The target is the regulatory protein RecX from a Gammaproteobacteria bacterium.

Target sequence: MNVTVATEDGGADDGQAAFGAAVRLLALREHTRLELQRKLVARGWRNPTLNATLDRLEGEGLLSDYRFAGLLLAQRVRRGYGPLKVRAELAQRGVDAQVVERIFDESDVDWPVCLRDTAARRFGADEGAIDHRERVRRGRQLTQRGFPVSLVRAYLDALARA

Starting nanobody, numbered sequentially along the chain: QVQLQESGGGLVQAGGSLRLSCAASGYQFADLIMGWYRQAPGKEREFVAAITYGGHTGYADSVKGRFTISRDNAKNTVYLQMNSLKPEDTAVYYCAARINGAIEDSYWGQGTQVTVSS

Every structure and binding outcome here comes from a computed prediction of the interface, not from measurement.

## Design 1

H56F, T57F and R98Y together are predicted to be strongly deleterious. In the starting binder, Arg98 of CDR3 hydrogen-bonds to the backbone of RecX Leu26 and Arg29 and forms a salt bridge with Glu30, while His56 of CDR2 hydrogen-bonds to RecX Glu60. Tyrosine lacks the charge and phenylalanine cannot donate a hydrogen bond, so either loss could matter. The variant has no reliable pose to inspect, and the starting nanobody remains the working design.

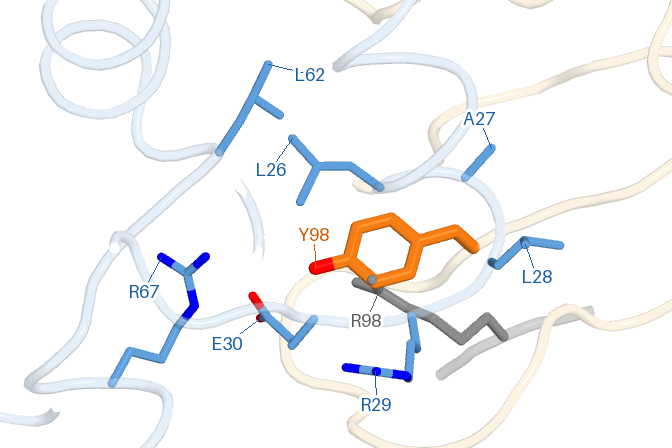
R98Y near RecX Leu26, Arg29 and Glu30, with the old side chain gray, the new one orange and target residues blue. Only one of the repeated predictions is pictured each time, with dashes for its possible hydrogen bonds; the text goes by what most predictions agree on, which may be fewer bonds.

## Design 2

The combination of A50G, E104D and D105N is also predicted to be severely damaging. The binder's Ala50 and Asp105 only graze the target, but its Glu104 forms salt bridges with RecX Arg76 and Arg79. Aspartate keeps the charge with a shorter reach, and glycine may loosen the strand leading into CDR2. With no dependable model of the complex, the cause stays open.

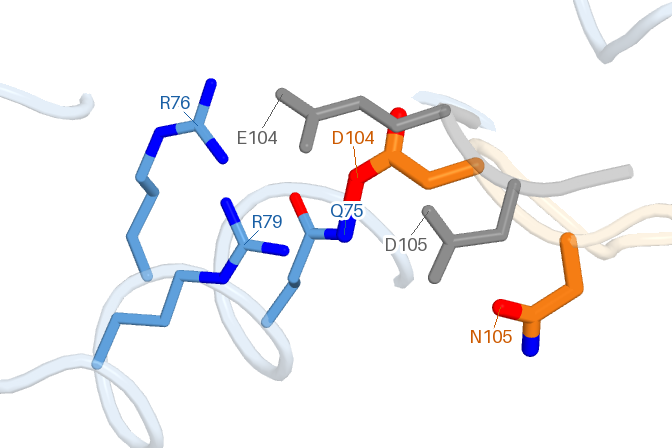
E104D and D105N with RecX Gln75, Arg76 and Arg79.

## Design 3

Pairing R98E with S106M is predicted to be highly deleterious. Glutamate at binder position 98 would face RecX Glu30 and backbone carbonyls, putting negative charge where a cation fits. Methionine also removes the hydroxyl through which the binder's Ser106 bonds to the backbone of RecX Leu28. Charge reversal is the likelier culprit, though no convincing pose emerges to show it.

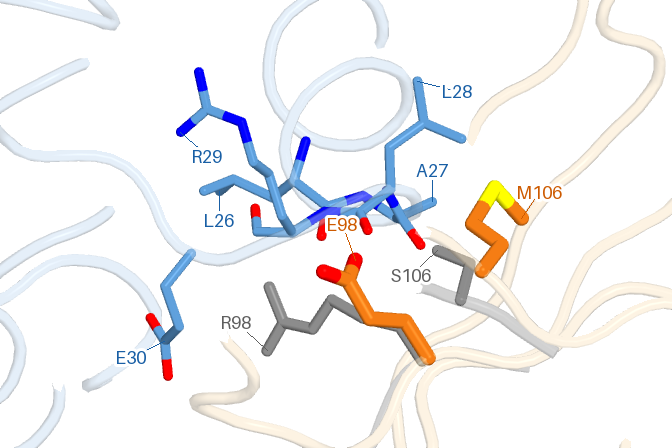
R98E and S106M laid onto the earlier design's pose, beside RecX Leu26 through Glu30.

## Design 4

G54R and G58A, both in CDR2, are predicted to be beneficial. The binder's Gly58 only brushes RecX Gly20 and Val23, whereas alanine packs against both, plausibly because a methyl group suits the flat helix surface at a glycine. Its Arg54 reaches just far enough to touch RecX Glu60, where Gly54 had no stable contact. Either could contribute, and both enter the working design.

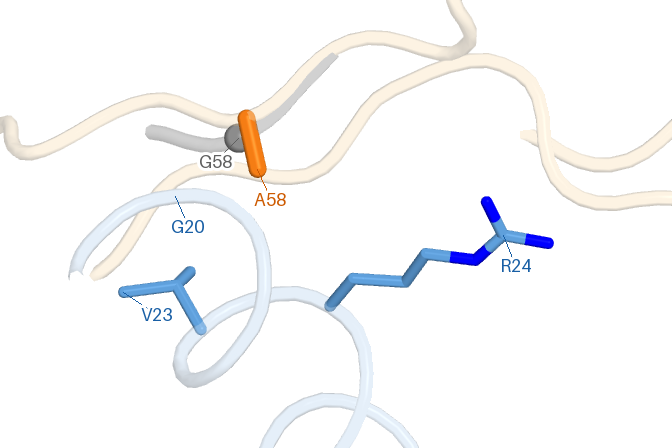
G58A beside RecX Gly20, Val23 and Arg24.

## Design 5

Taken together, T52P, N100L and S106R are predicted to be neutral. The binder's Pro52 packs on RecX Val23 and Leu62 as threonine did, and its Leu100 now reaches Leu62. Its Arg106 rests on RecX Leu28, replacing serine's hydrogen bond with packing. Meanwhile, hydrogen bonds from binder His56 to RecX Glu60 and from binder Ala102 to RecX Glu30 disappear. Gains and losses may cancel, and the working design is unchanged.

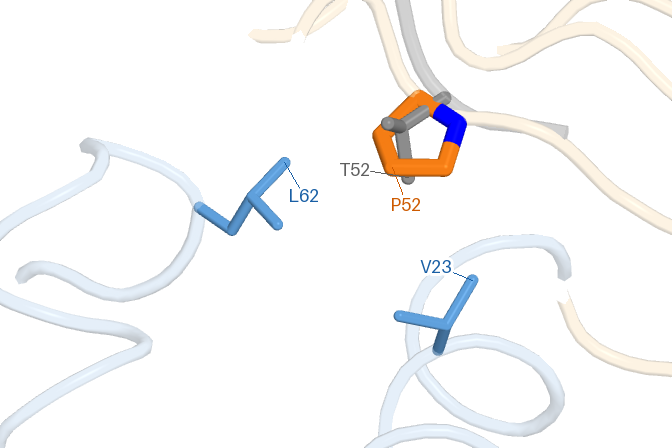
T52P against RecX Val23 and Leu62.

## Design 6

H56Y with I103M is predicted to be deleterious. Tyrosine at binder position 56 keeps histidine's contacts with RecX Phe19 and Glu60 but loses a hydrogen bond to RecX Arg56. The binder's Met103 still covers the helical patch of RecX Phe68, Leu71, Leu72 and Gln75, but no longer packs on Glu30, and its flexible chain may cost more to order. A new salt bridge from binder Arg54 to RecX Glu60 apparently does not compensate, and neither substitution is kept.

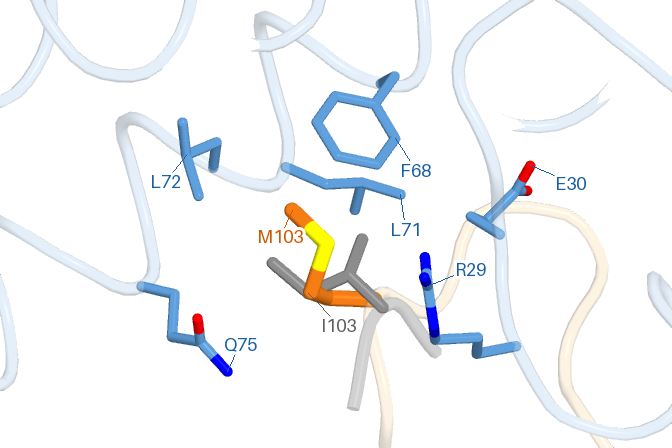
I103M among RecX Glu30, Phe68, Leu71, Leu72 and Gln75.

## Design 7

Introducing A58Y, R98W and E104Y is predicted to be very damaging. Tyrosine is probably too large for the spot where the binder's Ala58 meets RecX Gly20. The other two substitutions remove the charges that pair with RecX Glu30 and with Arg76 and Arg79. The variant finds no trustworthy pose, so these explanations cannot be separated.

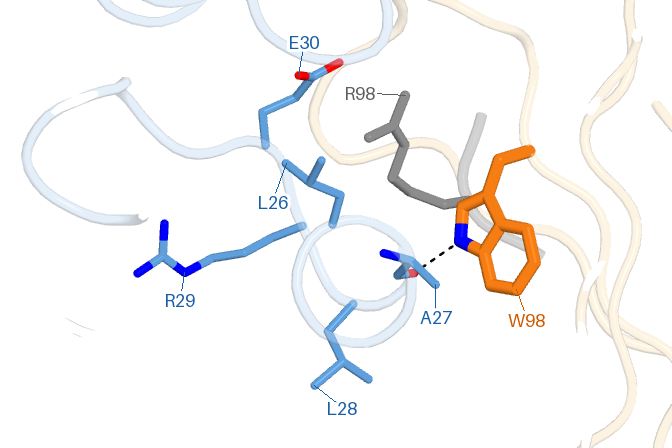
R98W beside RecX Leu26 through Glu30.

## Design 8

R54Q, R98Y and I103L are jointly predicted to be strongly deleterious. The binder's Arg54 has only a marginal contact to lose, and leucine at 103 stays hydrophobic, although it branches differently. Suspicion therefore falls on the loss of Arg98 and its bonds to RecX Leu26 and Glu30. Like each earlier replacement of that arginine, this one comes with other changes and yields no credible pose.

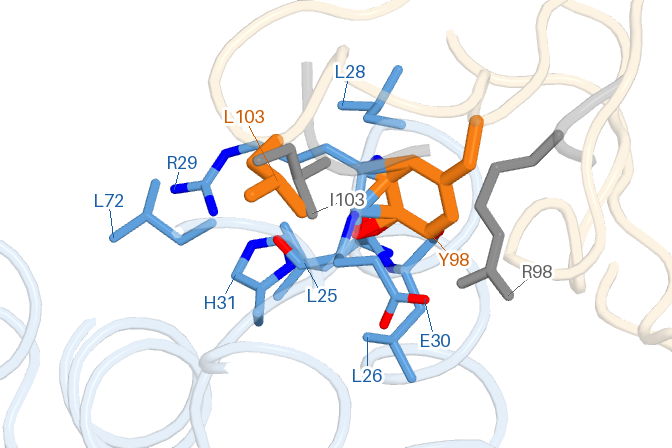
R98Y and I103L with RecX Leu26, Leu28, Arg29, Glu30 and Leu72.

## Design 9

The set I33F, A102V and I103F is predicted to be advantageous. In CDR1, the binder's Phe33 extends isoleucine's contact with RecX Ala27 to Val23 and Leu26. In CDR3, Phe103 lays a rigid ring on RecX Phe68, Leu71, Leu72 and Gln75, a good match for a largely nonpolar patch. Binder Tyr53 and Arg54 also gain hydrogen bonds to the backbone of RecX Gly61 and Glu60, respectively.

There are costs: the binder's Val102 lacks alanine's backbone bond to RecX Glu30, and its His56 and Ser106 lose bonds to RecX Glu60 and Leu28. The gains seem to outweigh them, and all three substitutions join the working design.

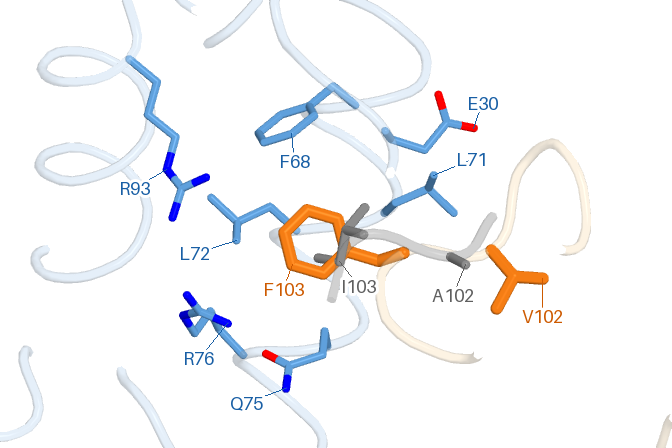
I103F and A102V near RecX Glu30, Phe68, Leu71, Leu72 and Gln75.

## Design 10

With F33L, G101D and F103S, the change is predicted to be severely damaging. Serine at binder position 103 is too small and polar to cover the patch around RecX Leu71. Aspartate at 101 puts an acid where the binder's backbone bonds to RecX Glu30, and leucine at 33 offers less surface than phenylalanine. These are inferences from chemistry, since no pose is well defined.

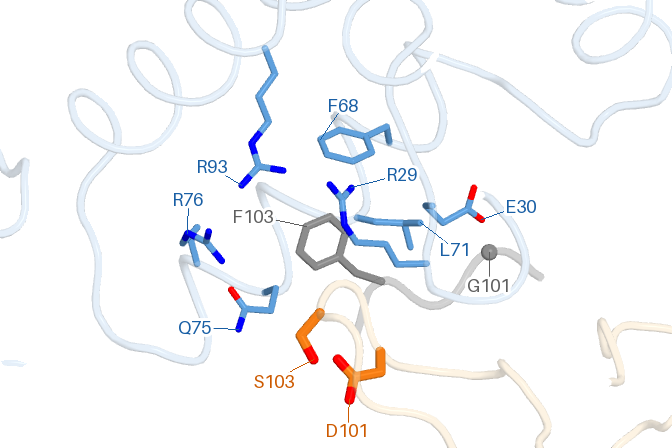
F103S and G101D laid onto the earlier design's pose, near RecX Glu30, Phe68, Leu71 and Gln75.

## Design 11

N100E and V102L in CDR3 are predicted to be deleterious. Yet both residues pack more than their predecessors: the binder's Glu100 meets RecX Leu71, and its Leu102 meets Phe68, Leu71 and Leu72. The contacts alone do not explain the result. A carboxylate against a hydrophobic surface may be costly, but the working design is retained without a clear culprit.

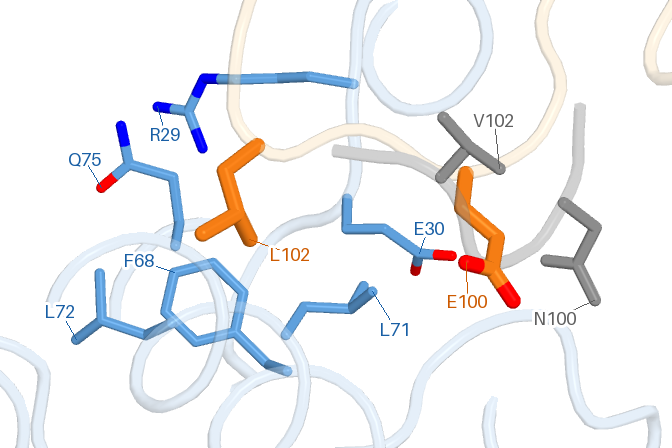
V102L and N100E near RecX Glu30, Phe68, Leu71 and Leu72, with the old binder laid onto the new pose.

## Design 12

Combining F33L, T57Y and E104Q is predicted to be highly deleterious. The binder's Leu33 keeps RecX Ala27 but loses Val23 and Leu26, while Tyr57 merely skims the target. Its Gln104 gives up glutamate's salt bridge to RecX Arg76 and hydrogen bond to Gln75, and its Phe103 slips off RecX Phe68. Despite a few new CDR3 contacts, the interface appears to weaken on both helices.

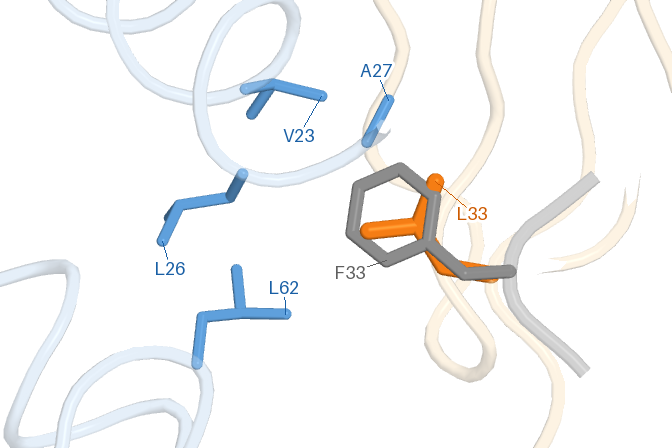
F33L beside RecX Val23, Leu26, Ala27 and Leu62.

## Design 13

A50F, Y53F and R54N are predicted to be very damaging as a group. Phenylalanine at binder position 53 lacks the hydroxyl available to bond with the backbone of RecX Gly61, and asparagine at 54 may not reach Glu60. At position 50, where alanine already grazes RecX Val23 and Ala27, a ring could crowd the helix. No reliable pose distinguishes these possibilities.

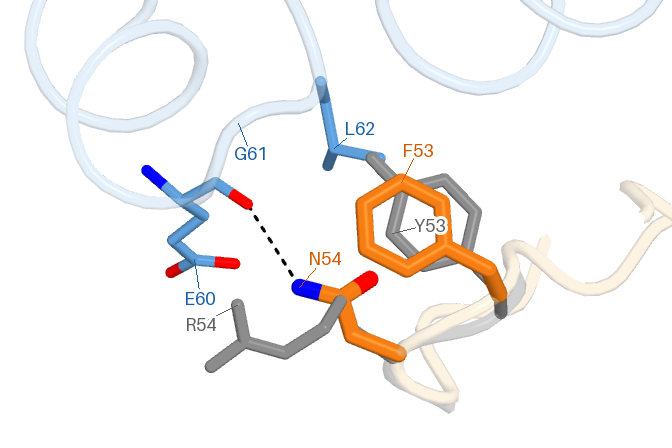
Y53F and R54N by RecX Glu60, Gly61 and Leu62.

## Design 14

The trio Y53S, T57M and G101W is predicted to be deleterious. The binder's Ser53 loses tyrosine's hold on RecX Gly61 and Leu62, and Met57 makes no lasting contact. Its Trp101 still bonds to RecX Glu30 through the backbone, but Phe103 leaves RecX Phe68 and Leu71, and Phe33 shifts from RecX Val23 to Leu62. The bulky indole may displace CDR3, though the loss at 53 could matter as much.

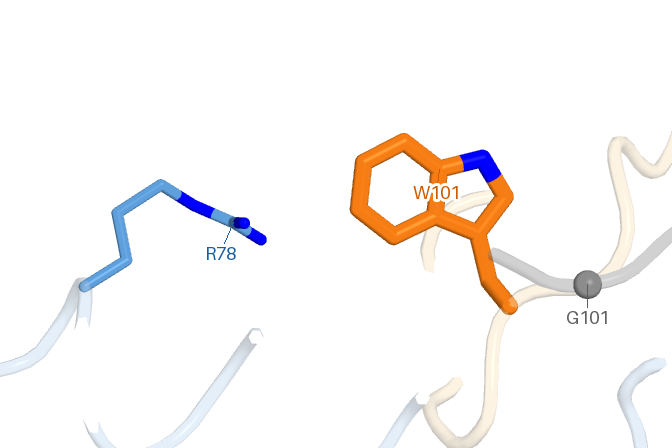
G101W near RecX Arg78, with the old binder laid onto the new pose.

## Design 15

G101A, F103W and E104G are predicted to be tolerated, with no net gain. The binder's Ala101 keeps a backbone bond to RecX Glu30. Its Trp103 moves toward RecX Gln75 and Arg76, and its Val102 takes over Phe68, Leu71 and Leu72. Gly104 makes no steady contact, so the binder's salt bridge there is dispensable in this setting, perhaps because the hydrophobic patch stays covered. The working design stands.

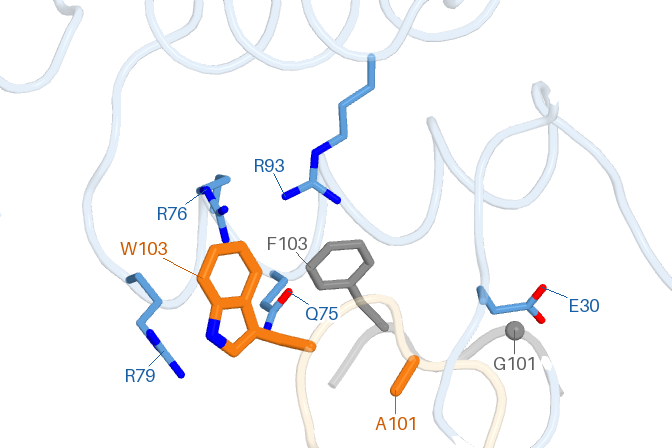
F103W and G101A near RecX Glu30, Gln75 and Arg76, with the old binder laid onto the new pose.

## Design 16

F33I, N100I and S106P together are predicted to be beneficial. The restored binder Ile33 packs on RecX Leu26, Ala27 and Leu62, so an aromatic ring is not required there. Its Ile100 makes only glancing contacts. Its Pro106 packs on RecX Leu28, where serine had lost contact, and may also stiffen the base of CDR3. Binder His56 regains hydrogen bonds to RecX Arg56 and Glu60, while Tyr53 and Arg54 lose their bonds to the target backbone. No single substitution can be credited, and all three pass into the working design.

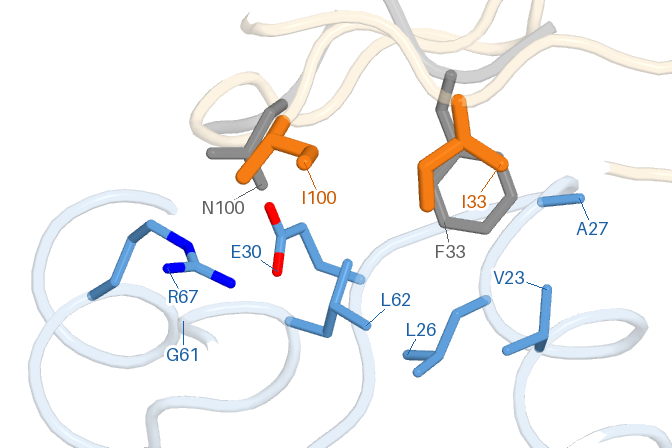
F33I and N100I among RecX Val23, Leu26, Ala27, Leu62 and Arg67.

## Design 17

A30Q, D31P and V102A are predicted to be advantageous. Returning binder position 102 to alanine restores the backbone-to-backbone hydrogen bond with RecX Glu30, which valine only brushed. Binder positions 30 and 31 have no steady target contact before or after, so any effect is probably indirect, through the shape of CDR1. The binder's Ile33 now packs on RecX Val23, and its Tyr53 packs on Leu62 and bonds to the Glu60 backbone. All three substitutions are carried forward.

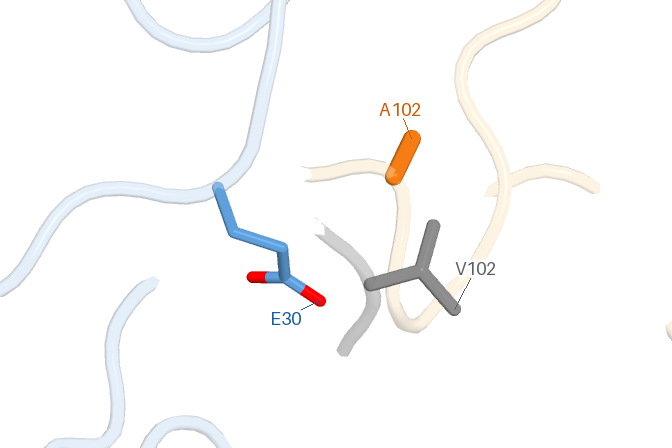
V102A beside RecX Glu30, with the old binder laid onto the new pose.

## The final design

Design 17 is the best of the run and is predicted to bind far better than the starting nanobody, with a confidently modelled interface. Its net substitutions are A30Q, D31P, G54R, G58A, N100I, I103F and S106P.

Final sequence: QVQLQESGGGLVQAGGSLRLSCAASGYQFQPLIMGWYRQAPGKEREFVAAITYRGHTAYADSVKGRFTISRDNAKNTVYLQMNSLKPEDTAVYYCAARIIGAFEDPYWGQGTQVTVSS

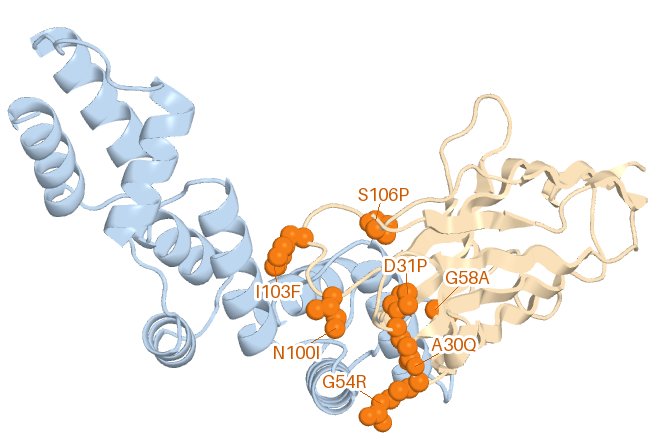
The final complex, with RecX pale blue, the binder pale orange and side chains that differ from the start as orange spheres.

## What RecX wants from a binder

The predictions favor an arginine at binder position 98, bonding to the backbone of RecX Leu26 and pairing with Glu30. Every design that replaces it fares far worse, though none changes it alone. Small residues at binder positions 101 and 102 suit the backbone bonds to that same glutamate. The RecX patch of Phe68, Leu71 and Leu72 favors hydrophobic cover, supplied by the binder's Phe103. Glu104 adds a salt bridge to RecX Arg79, although it can be spared in at least one setting.

Along the RecX helix from Phe19 to Leu28, the models favor close, mostly nonpolar packing: isoleucine or phenylalanine at binder position 33, alanine at 58 and proline at 106, supported by Tyr37, Phe47 and Thr52. Around RecX Glu60 and Leu62, they favor side chains that can both pack and hydrogen-bond, as the binder's Tyr53 and His56 do, with Arg54 alongside.

On the evidence of combined substitutions, the predictions argue against acids at binder positions 98, 100 and 101, large rings at 50, 57 and 58, leucine at 33, and serine at 53 or 103.